Side-chain changes in a minibinder for a Cylicocyclus nassatus SHSP domain protein

The target is a protein from the nematode Cylicocyclus nassatus that contains a small heat shock protein (SHSP) domain. The site centres on a β-strand whose backbone is available for pairing and whose side chains mix hydrophobic, polar and positively charged groups.

Target sequence: MAKIVNDDSKLSISLNVKQFKPEELSVNLDGRTLKIEGKQEIKEENAYTVRTFVRQWRLPKKVDVEQLKSTLTEDGHLAVDAPKISKKTSTPRSIEIQKTAPPKENEKLNEH

Starting minibinder, 87 residues: SLPVVPVKSPDELRRALRRLVREGKEALRVTIRYKSKAERDRFLKVFDDFLRDNAKRKFYVPFEIILKFIGKDTIIATIGRESYFNQ

Modelled complex:
Amino acid sequence: MAKIVNDDSKLSISLNVKQFKPEELSVNLDGRTLKIEGKQEIKEENAYTVRTFVRQWRLPKKVDVEQLKSTLTEDGHLAVDAPKISKKTSTPRSIEIQKTAPPKENEKLNEH
Amino acid sequence: SLPVVPVKSPDELRRALRRLVREGKEALRVTIRYKSKAERDRFLKVFDDFLRDNAKRKFYVPFEIILKFIGKDTIIATIGRESYFNQ
Repeated sequence: MAKIVNDDSKLSISLNVKQFKPEELSVNLDGRTLKIEGKQEIKEENAYTVRTFVRQWRLPKKVDVEQLKSTLTEDGHLAVDAPKISKKTSTPRSIEIQKTAPPKENEKLNEH
Repeated sequence: SLPVVPVKSPDELRRALRRLVREGKEALRVTIRYKSKAERDRFLKVFDDFLRDNAKRKFYVPFEIILKFIGKDTIIATIGRESYFNQ
């Protein structure tokens, strides 16, 4: 379940990804489209299981995508955070996932 | 207790996934028997296309897919909304 804070100063998106290791997750930004993907592979003696999801959001123009960062919190949430600005600048890039700080939760953003 | 529906072809799987979305159901469970790596890969492409296409929809509907590969010839797949999986 995604939790979203979208106020005048920042955007924060938090996903519960407790089952996924950091290397099983990816965060990519293309223009203003944020895509978060997870793929987990579990090998068992007689079976092989793959768990996969894709989540995608279009970020508001005021979100400073150059300052967008991702972290994996100690309680298993992948948080993607960025401040808001009055001028838009952006280039496509991959977002490195960092394993630190717990997330802060407040408001929700429409997921599109 | 969602029944496991056998699907015999990639086209049948594609139709089942379209029904899942259209009918607004929480989940779909299917069993797939494949005879070759090429056939397996055609089924896997349907799942990949489904996730990618739904992520691009104007009214995005989040789905998770769990594929369980059993032996060398069987996939049991569960495709469901996040709420179905009850983490």

In the starting design, binder Ile65, Leu67 and Phe69, in the second strand, form backbone hydrogen bonds with target Thr52, Val50 and Tyr48, respectively. The binder's second helix rests against target Thr52 and Val54, and the following loop reaches target Arg55. Each candidate is made from, and compared with, the template, meaning the best design so far. All structures and binding effects are computed estimates that experiments would have to confirm.

1. Y60L/I65P/E82T changes the binder's pairing strand and two loops. Tyr60 hydrogen-bonds to the backbone of target Val54 and lies against Arg55, Ile65 pairs with target Thr52, and Glu82 hydrogen-bonds to target Met1. Predicted binding is essentially unchanged, and the template stays. Leu60 has no stable contact, while Pro65 and Thr82 only graze the target, suggesting that the original hydrogen bonds are dispensable here.

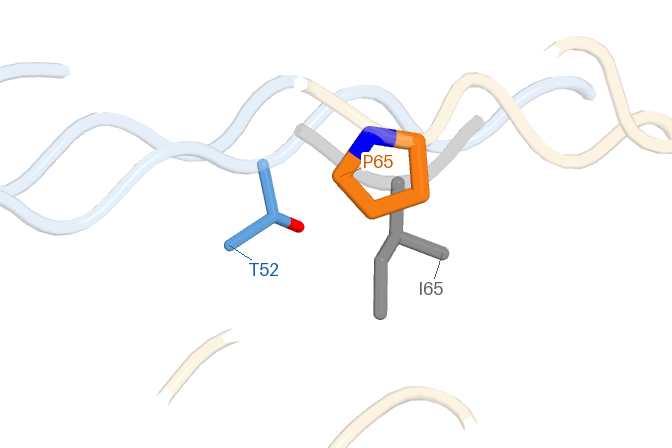
Binder change I65P near target Thr52, with the old side chain in gray, the new one in orange and the target in blue. Here and below, any dashes link polar atoms that lie close in one sampled model; a bond that most other predictions lack is treated as absent in the text.

2. I65L/F69K/I70G alters the same strand. Binder Ile65 pairs with target Thr52, Phe69 pairs with target Tyr48 and packs against it and Val50, and Ile70 skims target Asn46 and Ala47. Predicted affinity decreases sharply, and the candidate is dropped. No reliable binding pose emerges. A charge in place of the aromatic ring and a strand-loosening glycine are plausible causes, but neither is isolated.

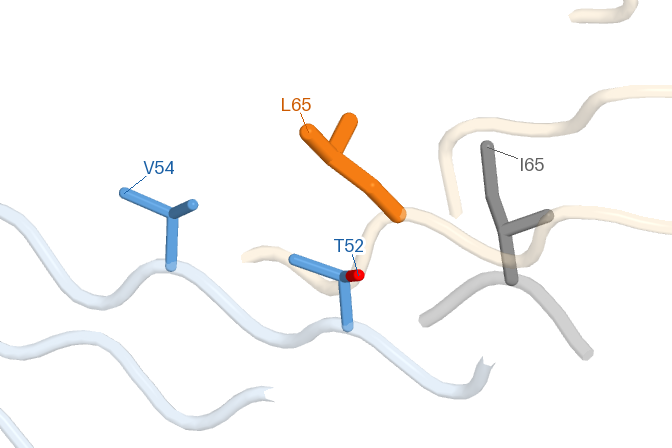
Binder change I65L with target Thr52 and Val54.

3. L51M/F63L/I65A replaces binder Leu51, which packs from the helix against target Thr52 and Val54, Phe63, which brushes target Phe53, and Ile65, the partner of target Thr52. The candidate is expected to bind about as well as the template and is not kept. Met51 and Leu63 make only light contact. Ala65 retains the backbone hydrogen bond, so pairing there apparently needs no large side chain.

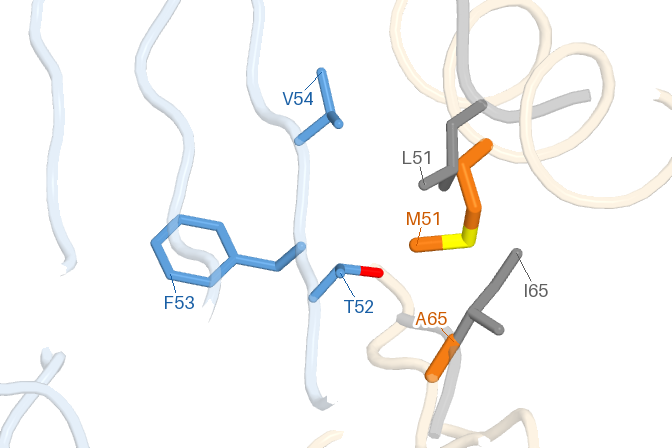
Binder changes I65A and L51M with target Thr52, Phe53 and Val54.

4. E64Q removes the charge from a binder strand residue that forms a salt bridge with target Arg51. Predicted affinity holds level, leaving the template in place. Gln64 lies against target Phe53 instead, and binder Phe69 loses its packing with target Val50. The salt bridge may contribute little, or the new contact may offset the losses.

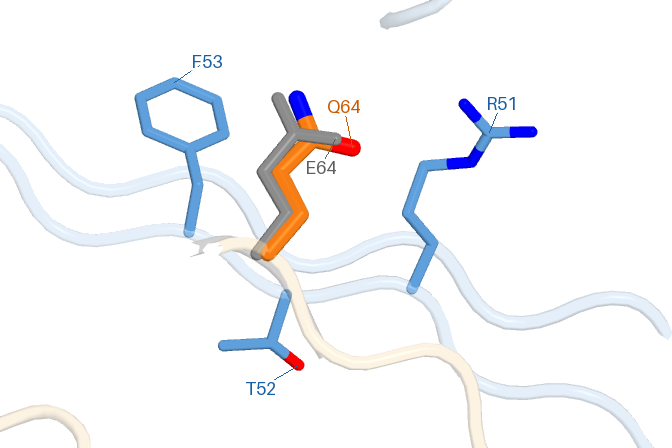
Binder change E64Q with target Arg51, Thr52 and Phe53.

5. I66F enlarges a binder strand residue that rests against target Arg51. Predicted binding is unchanged, and the change is set aside. Phe66 reaches target Thr49 as well as Arg51, binder Lys68 also meets Thr49, and binder Tyr60 gains a hydrogen bond to the backbone of target Gln56. Added contacts evidently do not guarantee a predicted gain.

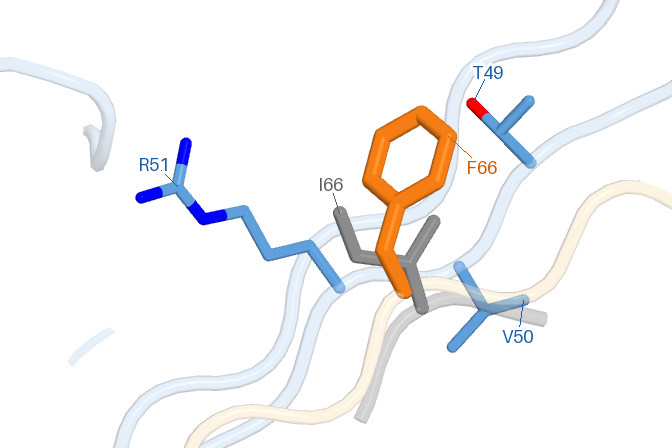
Binder change I66F with target Thr49, Val50 and Arg51.

6. F59G removes a ring from the binder loop between helix and strand, where Phe59 has no persistent target contact. Predicted affinity increases, and this candidate becomes the template. Gly59 has no such contact either, so the contacts do not explain the gain. Glycine may let the loop turn with less strain.

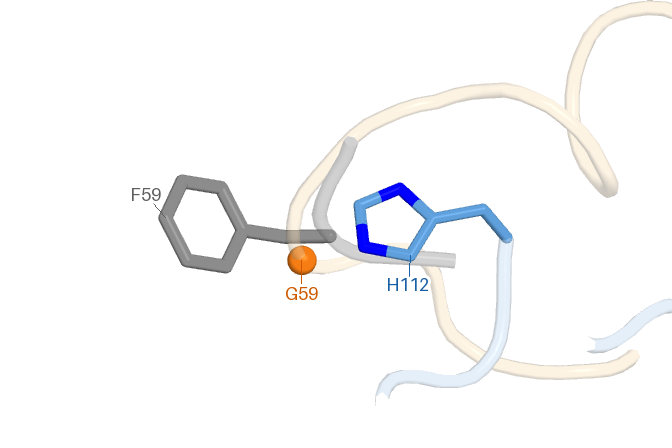
Binder change F59G with target His112.

7. L51M/K68P/E82D spans the binder's helix, strand and a late loop. Leu51 packs against target Thr52 and Val54, Lys68 forms a salt bridge with target Glu44 and touches Ala47, and Glu82 hydrogen-bonds to target Met1. The candidate is expected to be a much weaker binder and is discarded. It cannot be placed reliably on the target. Since candidate 3 tolerates L51M and candidate 1 tolerates losing Glu82, suspicion falls on Pro68, which lacks both the charge and the backbone NH of lysine.

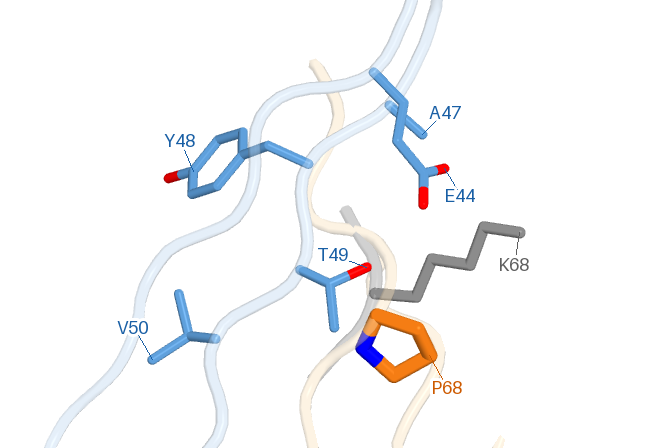
Binder change K68P, overlaid on the template's pose, with target Glu44 and Ala47 through Val50.

8. V5I slightly enlarges a loop residue near the binder's N-terminus that has no stable contact with the target. Predicted binding stays about the same, as does the template. Ile5 also remains off the interface, which probably explains the lack of effect.

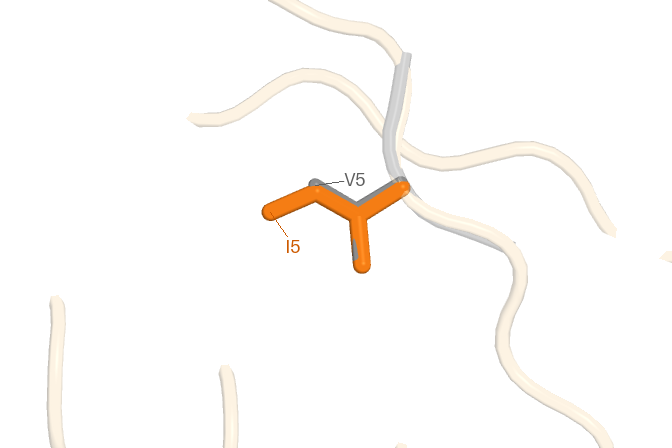
Binder change V5I, with no target residue close enough to draw.

9. L67Q puts a polar side chain on the binder strand where Leu67 pairs with target Val50. Predicted binding is improved, and the change joins F59G in the template. Gln67 keeps the backbone hydrogen bond, while binder Tyr60 recovers the contacts with target Val54 and Arg55 seen in the starting design. An unbranched, flexible side chain may let the paired strands settle more comfortably.

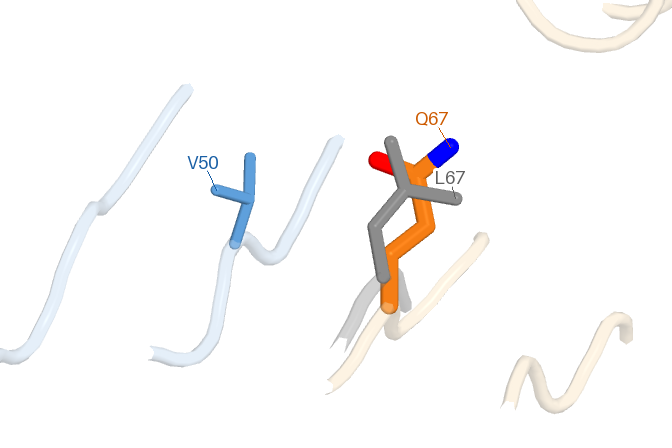
Binder change L67Q with target Val50.

10. F63M substitutes a flexible chain for a binder strand ring that only brushes target Phe53. Predicted affinity is little altered, and the template stands. Met63 lightly touches target Phe53 and Val54, and binder Tyr60 trades its contacts for a hydrogen bond to target Arg55. The ring at position 63 appears unnecessary.

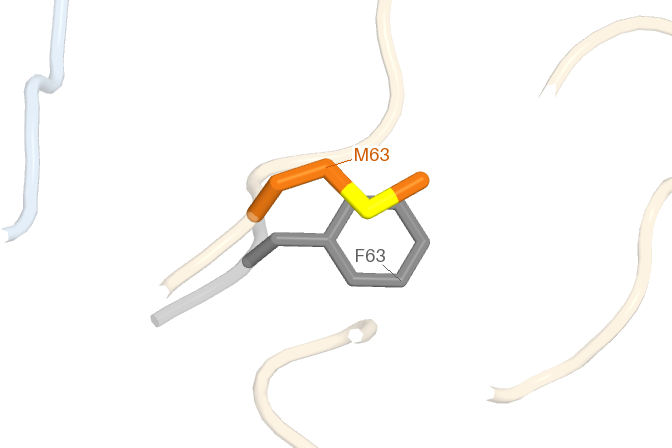
Binder change F63M, with no target residue near enough to show.

11. I65K introduces a long, charged side chain where binder Ile65 pairs with target Thr52. Predicted binding is reduced, so isoleucine stays. Lys65 hydrogen-bonds to target Gln19 and lies against Phe53, and the pose shifts. Binder Ile66 now pairs with target Thr52 and binder Glu64 with target Val54, while binder Tyr60 and Pro62 leave target Arg55. Lysine seems to push the strand into a less favorable register.

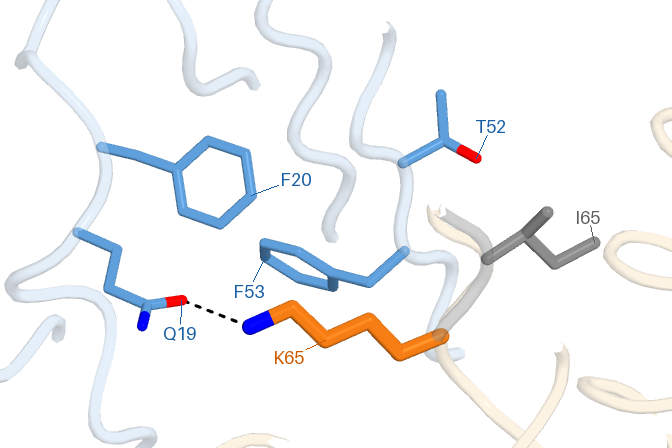
Binder change I65K, with the template overlaid on the candidate's pose, beside target Gln19, Phe20, Thr52 and Phe53.

12. V5I/K25R/Q67L changes two binder loop residues without lasting target contacts, along with Gln67, the backbone partner of target Val50. Predicted affinity decreases, and the template is retained. Leu67 still pairs with Val50, and neither loop residue engages the target. Given candidates 8 and 9, the return to leucine is the likeliest cause, although K25R is not tested alone.

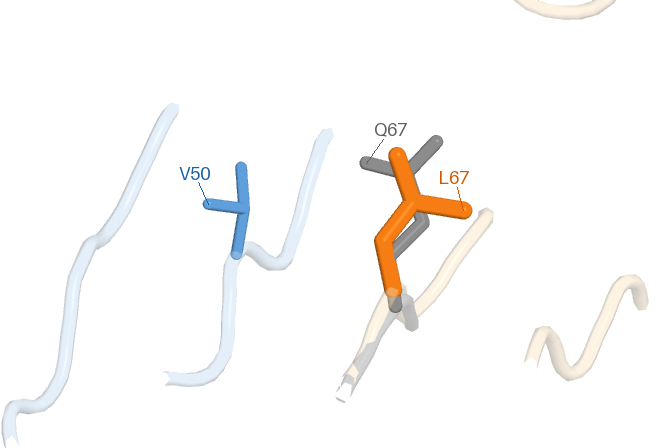
Binder change Q67L with target Val50.

13. Y60Q/F63M/I66T replaces binder Tyr60, which contacts target Val54 and Arg55, Phe63, which grazes target Phe53, and Ile66, which rests on target Arg51. The candidate is expected to be a stronger binder, and all three changes enter the template. Gln60 has no stable contact, and Met63 and Thr66 touch only lightly. Binder Ala55 gains packing against target Arg55, while binder Glu82 loses its packing against target Met1. Smaller polar residues may suit the nearby arginines, but no single change can be credited, and F63M alone makes no difference in candidate 10.

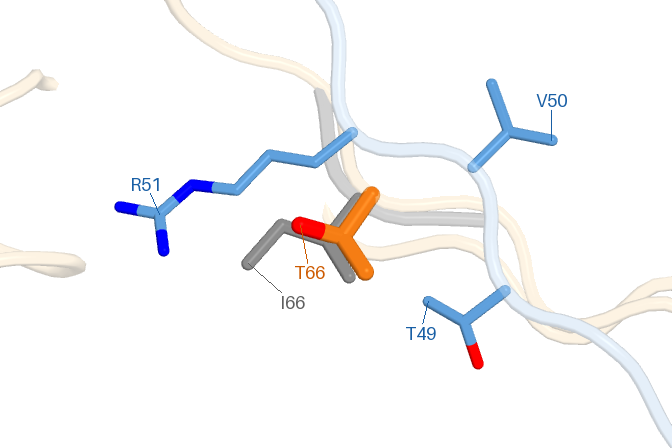
Binder change I66T with target Thr49, Val50 and Arg51.

14. A55G removes a methyl group on the binder helix that sits against target Val54 and Arg55. A weaker binder is expected, and alanine is kept. Gly55 merely skims target Val54 and Gln56, and packing is also lost between binder Leu51 and target Val54 and between binder Glu64 and target Arg51. The methyl probably helps seat the helix, which glycine may also destabilize.

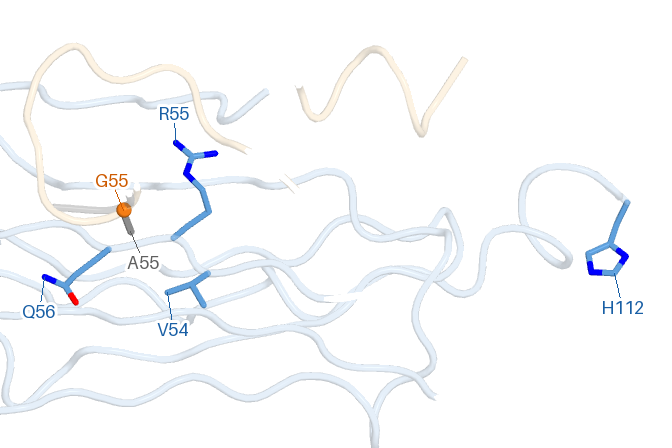
Binder change A55G with target Val54, Arg55, Gln56 and His112.

15. K56R exchanges one positive side chain for another on the binder helix, where Lys56 just reaches target Gln56. Predicted binding is unchanged, and lysine remains. Arg56 makes the same marginal contact, consistent with a position on the rim of the interface.

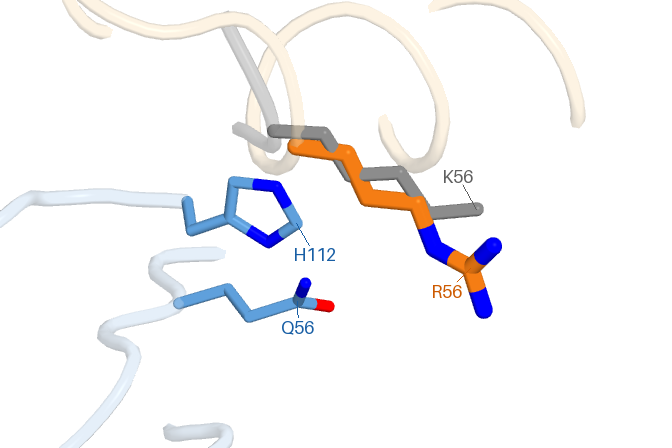
Binder change K56R with target Gln56 and His112.

16. K58R makes the same exchange in the adjoining binder loop, where Lys58 has no regular target partner. There is no clear shift in predicted affinity, and the change is not adopted. Arg58 finds no partner either, so its extra hydrogen-bonding capacity presumably goes unused.

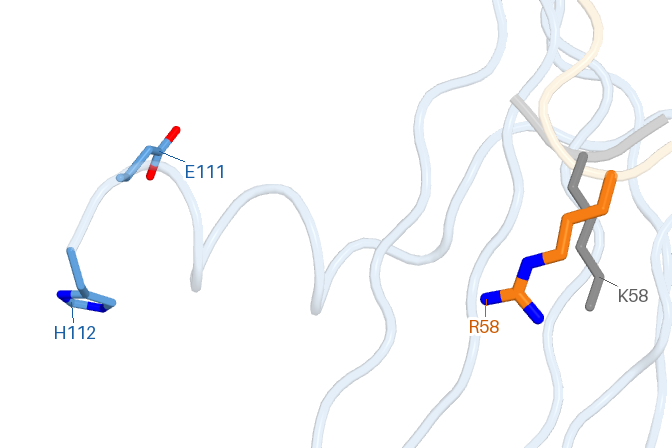
Binder change K58R with target Glu111 and His112.

17. Q60V/E64Y/Q67M makes the binder's loop and strand more hydrophobic. Gln60 has no stable contact, Glu64 packs and forms a salt bridge with target Arg51, and Gln67 pairs with target Val50. Predicted binding roughly matches that of the template, which stays. Tyr64 lies against target Phe53, Met67 adds packing to its pairing with Val50, and binder Thr66 settles against Arg51. These contacts may compensate for the lost salt bridge.

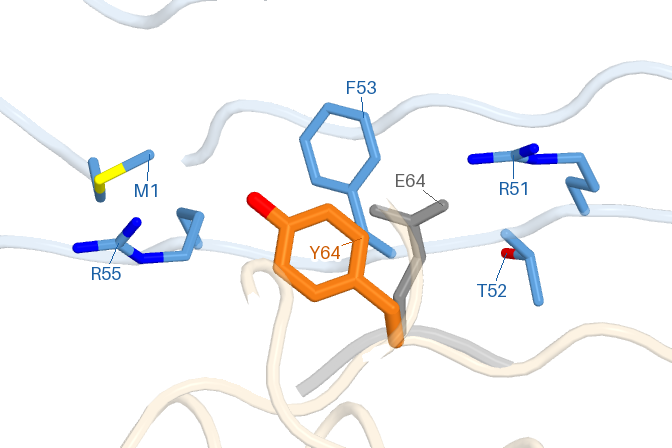
Binder change E64Y with target Met1, Arg51, Thr52, Phe53 and Arg55.

18. L51I/E64K/K68L alters binder Leu51, which lies against target Thr52 and Val54, and binder Glu64 and Lys68, the salt-bridge partners of target Arg51 and Glu44. Predicted binding is greatly reduced, and the candidate is rejected. No dependable pose is found. Lys64 could repel Arg51, Leu68 offers Glu44 no charge, and β-branched Ile51 may fit the helix poorly, but these effects cannot be separated.

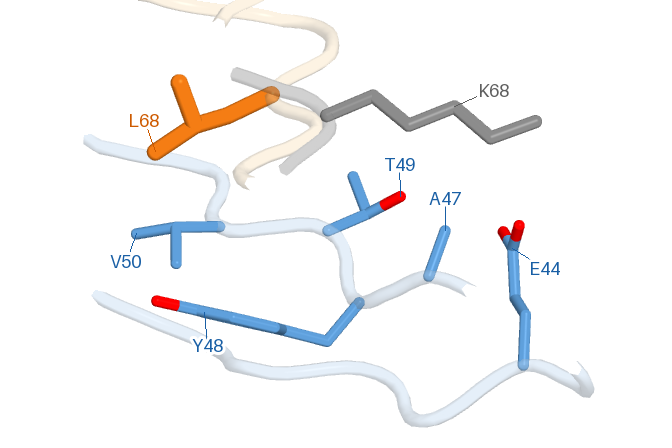
Binder change K68L, overlaid on the template's pose, with target Glu44 and Ala47 through Val50.

The best design overall is candidate 13, which carries F59G/Y60Q/F63M/I66T/L67Q. It is expected to be a much stronger binder than the starting design, and its interface is predicted with confidence.

Final sequence: SLPVVPVKSPDELRRALRRLVREGKEALRVTIRYKSKAERDRFLKVFDDFLRDNAKRKGQVPMEITQKFIGKDTIIATIGRESYFNQ

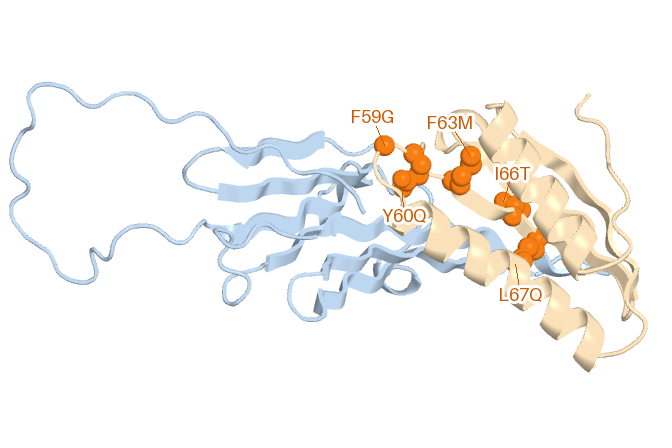
The whole final complex, with the target in pale blue, the binder in pale orange and the side chains that differ from the start as orange spheres.

The predictions favor a binder strand whose positions 65, 67 and 69 pair with the backbone of target Thr52, Val50 and Tyr48. Binder Phe69 covers target Tyr48 and Val50, and binder Lys68 meets target Glu44. Every candidate replacing either loses much predicted affinity, though always alongside other changes. Position 67 prefers glutamine to leucine and, in combination, accepts methionine, which is also unbranched. Position 64 can offer glutamate to target Arg51, or glutamine or tyrosine to target Phe53.

On the binder helix, the predictions favor a hydrophobic residue such as Leu51 against target Thr52 and Val54, and Ala55 against target Val54 and Arg55. Binder Pro62 also rests on Arg55, while binder Glu82 and Asn86 hydrogen-bond to target Met1 and Gln19. Bulk elsewhere appears unnecessary: glycine is favored at binder position 59, as is the combination of Gln60, Met63 and Thr66. The binder changes to avoid are glycine at 55 and lysine at 65 and, on the less direct evidence of combined changes, a positive charge at 64 and the loss of Lys68 or Phe69.